Q: How can a small protein hold on to a site that mixes exposed backbone, greasy side chains and charged groups? The target is a thioesterase domain-containing protein from Pseudomonadota, possibly just one domain of it, and the binder is a 74-residue minibinder.

Target sequence: MSLNPVNANQLAAQSSTDSTNMTDTMAKENDEHSDLANELQLQLNEDSEHHAISKPSIDVLGQQLANIMSQSPFVAHTFTTYHYEAGKVYGKVKSNPALIGNPNFEILHGGMTATLLDTIGGLEGMLEIYRRDQGTFEEQTKKIKRMATVDLRVDYLAPGRGHEFMVTAEVIRMGRKGCTTRMMLVNDEGKLIAHGIASYAF

Starting binder: GEKYYDITILFKDEEQANRVLEFLDEVLEHLKDIVRDVYLAKNPGVSSSDIEIEAVESEATEESQTIRFLVREQ

Structure prediction before any mutation:
Amino acid sequence: MSLNPVNANQLAAQSSTDSTNMTDTMAKENDEHSDLANELQLQLNEDSEHHAISKPSIDVLGQQLANIMSQSPFVAHTFTTYHYEAGKVYGKVKSNPALIGNPNFEILHGGMTATLLDTIGGLEGMLEIYRRDQGTFEEQTKKIKRMATVDLRVDYLAPGRGHEFMVTAEVIRMGRKGCTTRMMLVNDEGKLIAHGIASYAF
Amino acid sequence: GEKYYDITILFKDEEQANRVLEFLDEVLEHLKDIVRDVYLAKNPGVSSSDIEIEAVESEATEESQTIRFLVREQ
């Protein structure tokens, strides 16, 4: 299927003109972001008055958020992947000596536990912002982009032993400028290793 | 006064889709520039400073994302 060859040429010409003017400013801005925008294939529709586009598919957004987090450089070094299923995000961690808190390699580092809880709580909060679909898409995007942890409390309930761990979260309060989540880390036998409560501002 | 424009981004692969979501704020500003240029060309006499453009809705699939922009004259 042709993806808009005529309109793409038109849009590319306009972008090139703007790019030429910007290069004279001597701004050594992040070229990676400019390169992305210039490579996109776009279709423009005008006068879409009163035509409601379909609501965002939360399943697609959830899968994308989980994939982005899994591919981040920090997460890649933690033997952790994030997933989306049945309306919720979750994380899975394979036990690895690099994640163990003492030389005996038997107990997950407490800081790693806190990191897992904080991350999954933030992801579930981001998903909930889209799920509630309040405000404009731009407002939702800005909230997600600026989300930051304000408080994290971790209850370490059992030694972090196991071959695999799963971390989950649920939003227990969503406000206009922040949310609160509850999180759990369980091992491959279903034992609750840690519980967390976190608040995020946006 | 209110006019809507839809821009659909056609993703070449999953990596591009993920990068668009990751850098969405910058992508939105780029798309607004396109909408602004089209609106001003069709409405001579309107100054760029007299309009506001906001991304108000979006639909995403694995292959594309459509973003609806609202143009308001102030």
């Amino acid at each position: 299927m042709s993806l808009n060859p005529v309109n793409a040429n038109q849009l590319a010409a306009q972008s090139s003109t703007d790019s030429t003017n910007m290069t004279d400013t001597m701004a050594k801005e992040n070229d990676e972001h400019s390169d992305l925008a210039n490579e996109l294939q776009l279709q423009l529709n005008e006068d879409s008055e009163h035509h409601a586009i379909s609501k965002p598919s939360i399943d697609v957004l959830g899968q994308q958020l989980a994939n982005i987090m899994s591919q981040s450089p920090f997460v890649a070094h933690t033997f952790t992947t994030y997933h989306y299923e049945a309306g919720k995000v979750y994380g899975k961690v394979k036990s690895n000596p690099a994640l163990i808190g003492n030389p005996n390699f038997e107990i997950l580092h407490g800081g790693m536990t806190a990191t897992l809880l904080d991350t999954i709580g933030g992801l579930e909060g981001m998903l909930e912002i889209y799920r509630r679909d309040q405000g404009t898409f731009e407002e939702q995007t800005k909230k997600i982009k600026r989300m930051a942890t304000v408080d994290l409390r971790v209850d370490y309930l059992a030694p972090g032993r196991g071959h695999e761990f799963m971390v989950t979260a649920e939003v227990i309060r969503m406000g206009r400028k922040g949310c609160t989540t509850r999180m759990m880390l369980v091992n491959d036998e279903g034992k609750l290793i840690a519980h967390g409560i976190a608040s995020y501002a946006f | 006064g209110e006019k809507y424009y839809d821009i659909t981004i056609l993703f070449k692969d999953e990596e591009q889709a993920n990068r668009v979501l990751e850098f969405l704020d910058e992508v939105l500003e780029h798309l607004k520039d396109i909408v602004r240029d089209v609106y001003l060309a069709k409405n001579p006499g309107v100054s760029s400073s007299d309009i506001e453009i906001e991304a108000v809705e979006s639909e995403a699939t694995e292959e594309s994302q459509t973003i609806r922009f609202l143009v308001r004259e102030q």

A: It has to satisfy all three kinds of chemistry at once. All structures and binding outcomes here are computed predictions, not measurements. In the starting model, the binder's first strand pairs with the target's backbone between Gln41 and Asp47. Its helix lies against the target's Leu36, Leu40, Ile68 and Thr141, and its second strand hydrogen-bonds to the backbone of the target's Phe137 and Glu138.

Q: Suppose E22L is introduced into the binder's helix. What happens to binding?

A: It is predicted to improve. Glu22 only grazes the target's Ile68, whereas Leu22 packs against it. A hydrocarbon side chain plausibly suits that nonpolar neighbor better than a carboxylate does. Elsewhere, the binder's Lys3 gains a salt bridge to the target's Glu46, and its Glu57 a hydrogen bond to the target's Ile53 backbone, so the benefit may not all be local. This variant becomes the working design.

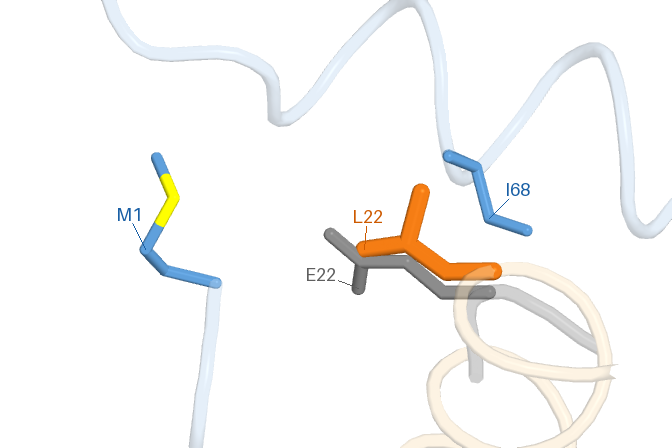
E22L beside the target's Ile68 and Met1, with the old side chain in gray, the new one in orange and target residues in blue. Dashes in these pictures mark polar contacts in a single prediction; a bond that most other predictions lack is treated as absent in the text.

Q: Is binding impaired by A55Q, in the second strand?

A: Yes, severely, according to the prediction. Ala55 hydrogen-bonds through its backbone to the target's Glu138, and with glutamine the model finds no reliable bound arrangement. Glutamine has the same backbone groups, so its longer side chain may simply not fit where the chains come this close. Ala55 stays.

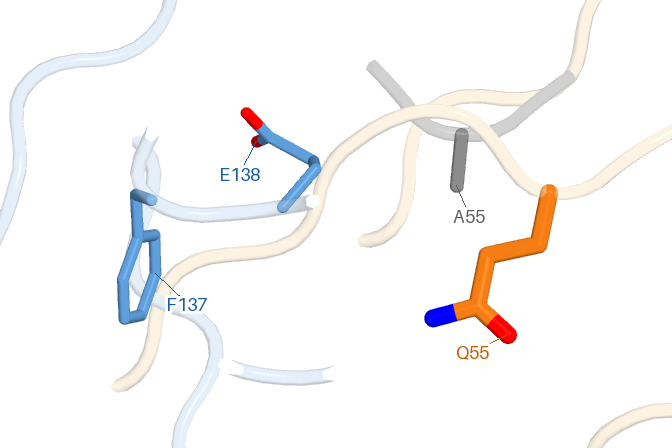
A55Q with the target's Phe137 and Glu138.

Q: If E14P, in the helix, is the only difference from the working design, does binding remain the same?

A: Yes, it is expected to stay about the same. Glu14 hydrogen-bonds to the target's Asn67, while proline makes no lasting contact. That bond appears dispensable, perhaps because water can satisfy both partners instead. With nothing gained, the mutation is not kept.

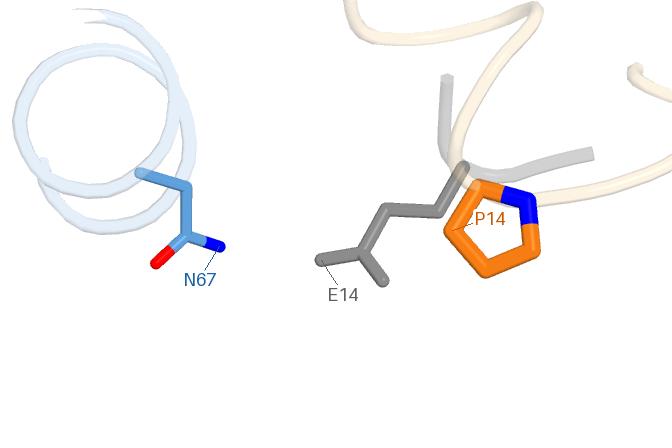
E14P with the target's Asn67.

Q: Is binding lost with E57G, in the second strand?

A: Yes, predicted binding declines sharply. Glu57 rests against the target's Ile53 and hydrogen-bonds to its backbone, but the glycine variant cannot be placed on the target with confidence. Glycine removes the side chain and is also a poor strand former, so it may loosen the neighboring residues that pair with the target. Glu57 is retained.

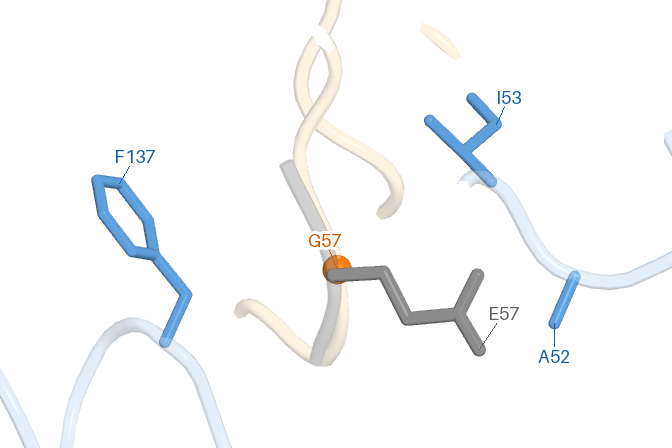
E57G with the target's Ala52, Ile53 and Phe137.

Q: For binding to the target, is V56W, in the same strand, an upgrade or a downgrade?

A: A large predicted downgrade. Val56 packs on the target's Thr136 and shares a backbone hydrogen bond with Phe137. With tryptophan, no convincing complex emerges. Valine is compact and favors strands, and the bulky indole probably crowds the pairing. The working design keeps valine.

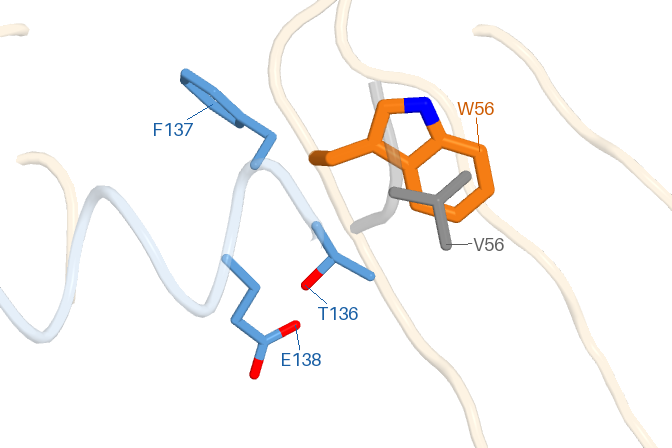
V56W, with the variant laid onto the earlier design's pose, beside the target's Thr136, Phe137 and Glu138.

Q: Suppose D25L is introduced into the helix. How does binding respond?

A: It likely improves, the model says. Asp25 touches the target's Lys145 and forms a salt bridge with it. Leu25 gives up that bridge but packs on Thr141, Lys142 and Lys145. Lysine has a long hydrocarbon stem and threonine a methyl group, so covering them may be worth more than pairing one charge. The gain comes even though the binder's Leu22 no longer packs on Ile68 and its Glu57 loses the hydrogen bond to Ile53. D25L joins E22L in the working design.

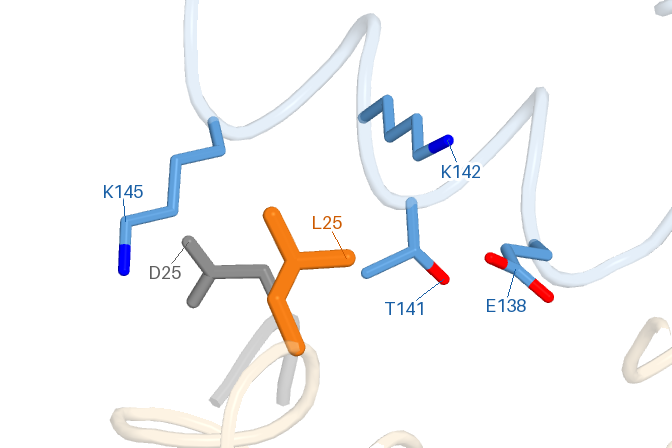
D25L among the target's Glu138, Thr141, Lys142 and Lys145.

Q: Does D37N, farther along the helix, impair binding?

A: No, predicted binding is preserved. Neither Asp37 nor Asn37 keeps up any contact with the target, which probably explains why removing the charge matters so little. The working design is unchanged.

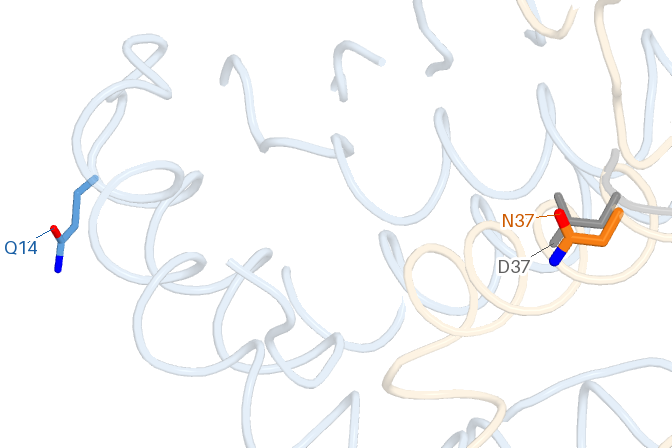
D37N with the target's Gln14.

Q: With E59R in the second strand as the only change, does binding stay the same?

A: Yes, roughly, in the prediction. Glu59 brushes the target's Ser54 and Lys55, and Arg59 just as lightly brushes Ile53, Lys55 and Ser57. Tolerating a charge reversal near a lysine suggests that this position sits at the wet rim of the interface. Arginine is not adopted.

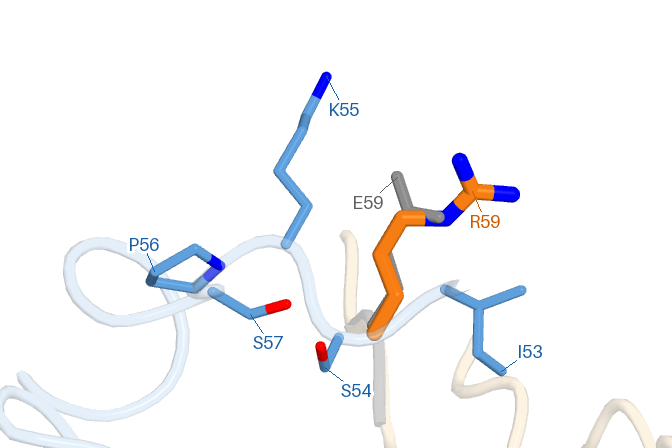
E59R beside the target's stretch from Ile53 to Ser57.

Q: Is binding lost with L28K, in the helix?

A: Yes, it is computed to fall steeply. Leu28 packs against the target's Glu138, and the lysine variant has no dependable bound structure. A lysine near a glutamate can look attractive, but this spot probably needs nonpolar packing, and partly burying a charge is costly. Leu28 remains.

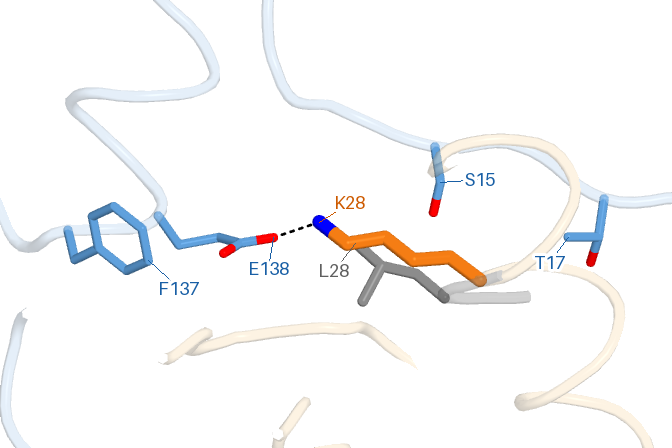
L28K with the target's Phe137, Glu138, Ser15 and Thr17.

Q: Is the E59S variant an upgrade or a downgrade?

A: Neither; it is a predicted sideways move. In place of glutamate's glancing contacts, Ser59 packs on the target's Ser54 and hydrogen-bonds to its backbone. The binder's Lys12 also gains a salt bridge to the target's Glu39. These additions bring no clear benefit, which fits the arginine result and the idea of an exposed position. Glu59 stays.

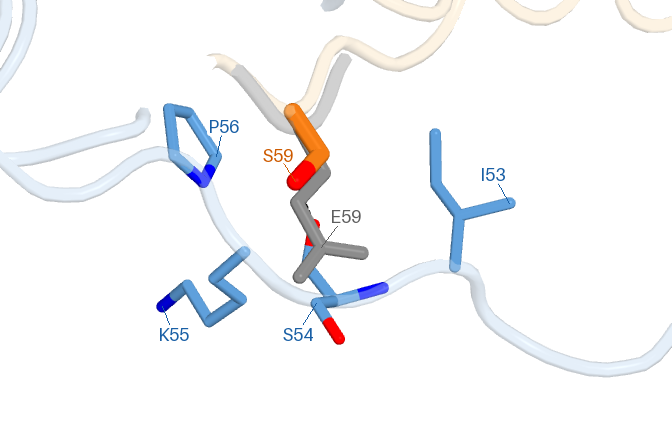
E59S with the target's Ile53, Ser54, Lys55 and Pro56.

Q: Suppose the first strand carries T8N. What happens to binding?

A: Probably very little, going by the model. Thr8 and Asn8 make the same backbone hydrogen bond with the target's Gln43, so the interaction seems to survive a swap of small polar side chains. The binder's Val38 loses its packing on the target's Leu44 without evident cost. The mutation is set aside.

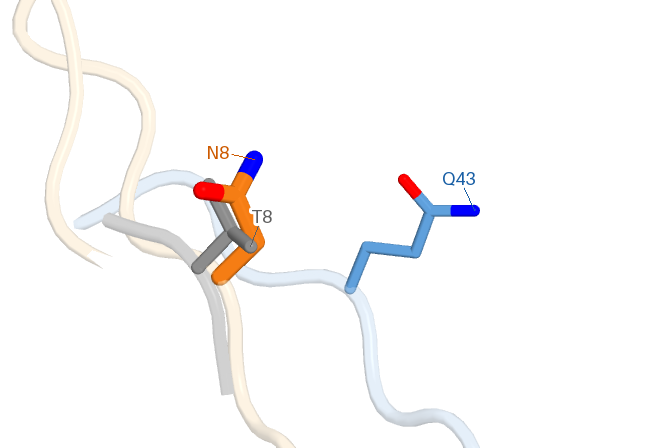
T8N opposite the target's Gln43.

Q: Is binding impaired by A60F, in the second strand?

A: No, it is expected to hold about level. Ala60 touches only the target's Val60, while Phe60 reaches Pro56, Val60, Leu61 and Phe137. A ring suits those nonpolar neighbors, and the contacts do not explain why it brings no gain. Alanine stays in the working design.

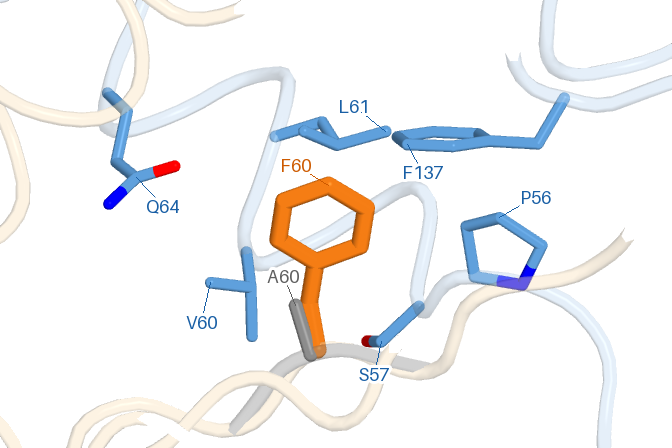
A60F among the target's Pro56, Val60, Leu61 and Phe137.

Q: If L25Y is the only difference from the working design, does binding remain the same?

A: No, it is predicted to decrease greatly. Leu25 packs on the target's Thr141, Lys142 and Lys145, whereas Tyr25 keeps the lysines and loses Thr141. The binder's Leu28 also shifts from the target's Glu138 to Phe137 and Thr141. The long, rigid ring may disturb how the helix sits. Taken with the aspartate result, this suggests a preference for a medium-sized aliphatic side chain, and Leu25 is kept.

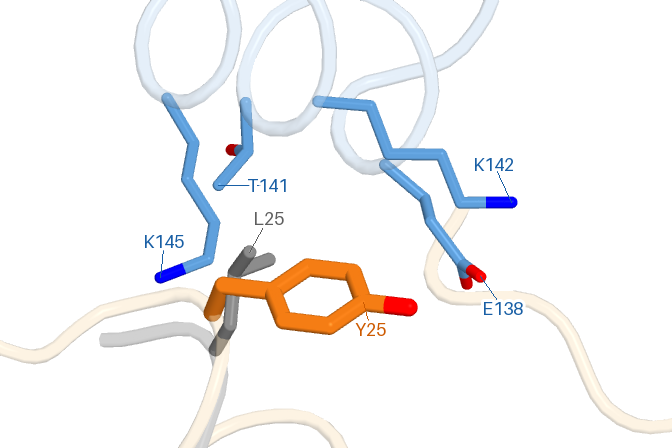
L25Y with the target's Glu138, Thr141, Lys142 and Lys145.

Q: Is binding lost with K32D, in the helix?

A: Yes, modelled binding drops heavily. Lys32 forms a salt bridge with the target's Glu138, and Asp32 puts a negative charge near that glutamate instead. Trading attraction for repulsion is the likely cause, although contacts move elsewhere too, with the binder's Val38 leaving the target's Leu44. Lys32 stays.

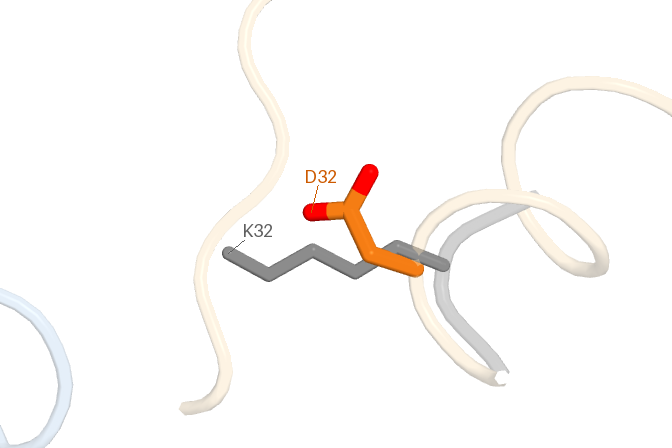
K32D, with the old binder laid onto the new pose and no target residue close enough to be drawn.

Q: Is K42F, also in the helix, an upgrade or a downgrade?

A: A major downgrade in predicted binding. Lys42 lies against the target's Glu46 and forms a salt bridge with it, while Phe42 has no stable partner on the target. The binder's Val38 again leaves Leu44, and new contacts, such as its Tyr4 on the target's His50, do not compensate. An acidic neighbor presumably has little to offer an uncharged ring. Lysine is retained.

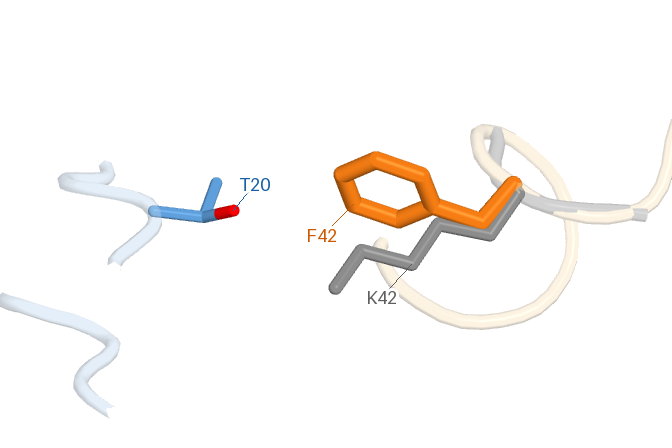
K42F, with the old binder laid onto the new pose, and the target's Thr20.

Q: Which design comes out best overall?

A: The one carrying E22L and D25L. Its predicted binding is far better than that of the starting binder, and its interface is modelled with confidence.

Final binder: GEKYYDITILFKDEEQANRVLLFLLEVLEHLKDIVRDVYLAKNPGVSSSDIEIEAVESEATEESQTIRFLVREQ

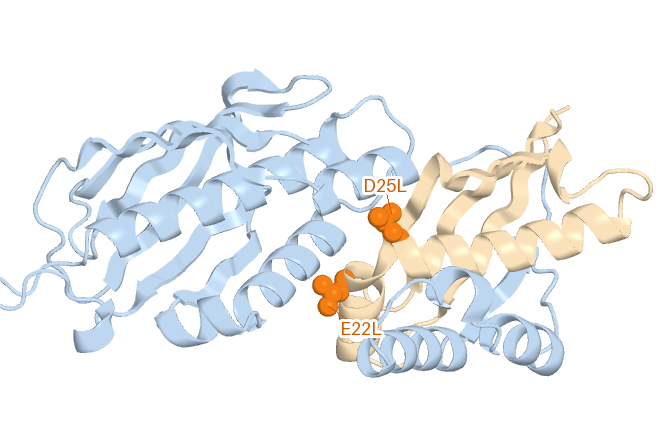
The whole final complex, with the target in pale blue, the binder in pale orange and the side chains changed by E22L and D25L as orange spheres.

Q: What does this target want from a binder?

A: The predictions favor backbone pairing at two places. The binder's Asp6, Thr8 and Leu10 pair with the target's Asn45, Gln43 and Gln41, while its Ala55 and Val56 pair with Glu138 and Phe137. Compact side chains suit positions 55 and 56, and glycine at 57 is best avoided.

For packing, they favor leucine at binder position 25, over the target's Thr141 and the stems of Lys142 and Lys145, and at 28, against Glu138. Leucine is also preferred to glutamate at 22, though its contact with Ile68 does not persist. The binder's Ile7, Ile9, Val20, Leu21 and Leu24 supply further nonpolar contacts in the model, but no variant tests them.

They also favor positive charges at binder positions 32 and 42, facing the target's Glu138 and Glu46. Avoid aspartate at 32, phenylalanine at 42, lysine at 28 and tyrosine at 25. Positions 8, 14, 37, 59 and 60 tolerate the substitutions tried, and extra contacts at 59 and 60 do not translate into stronger predicted binding.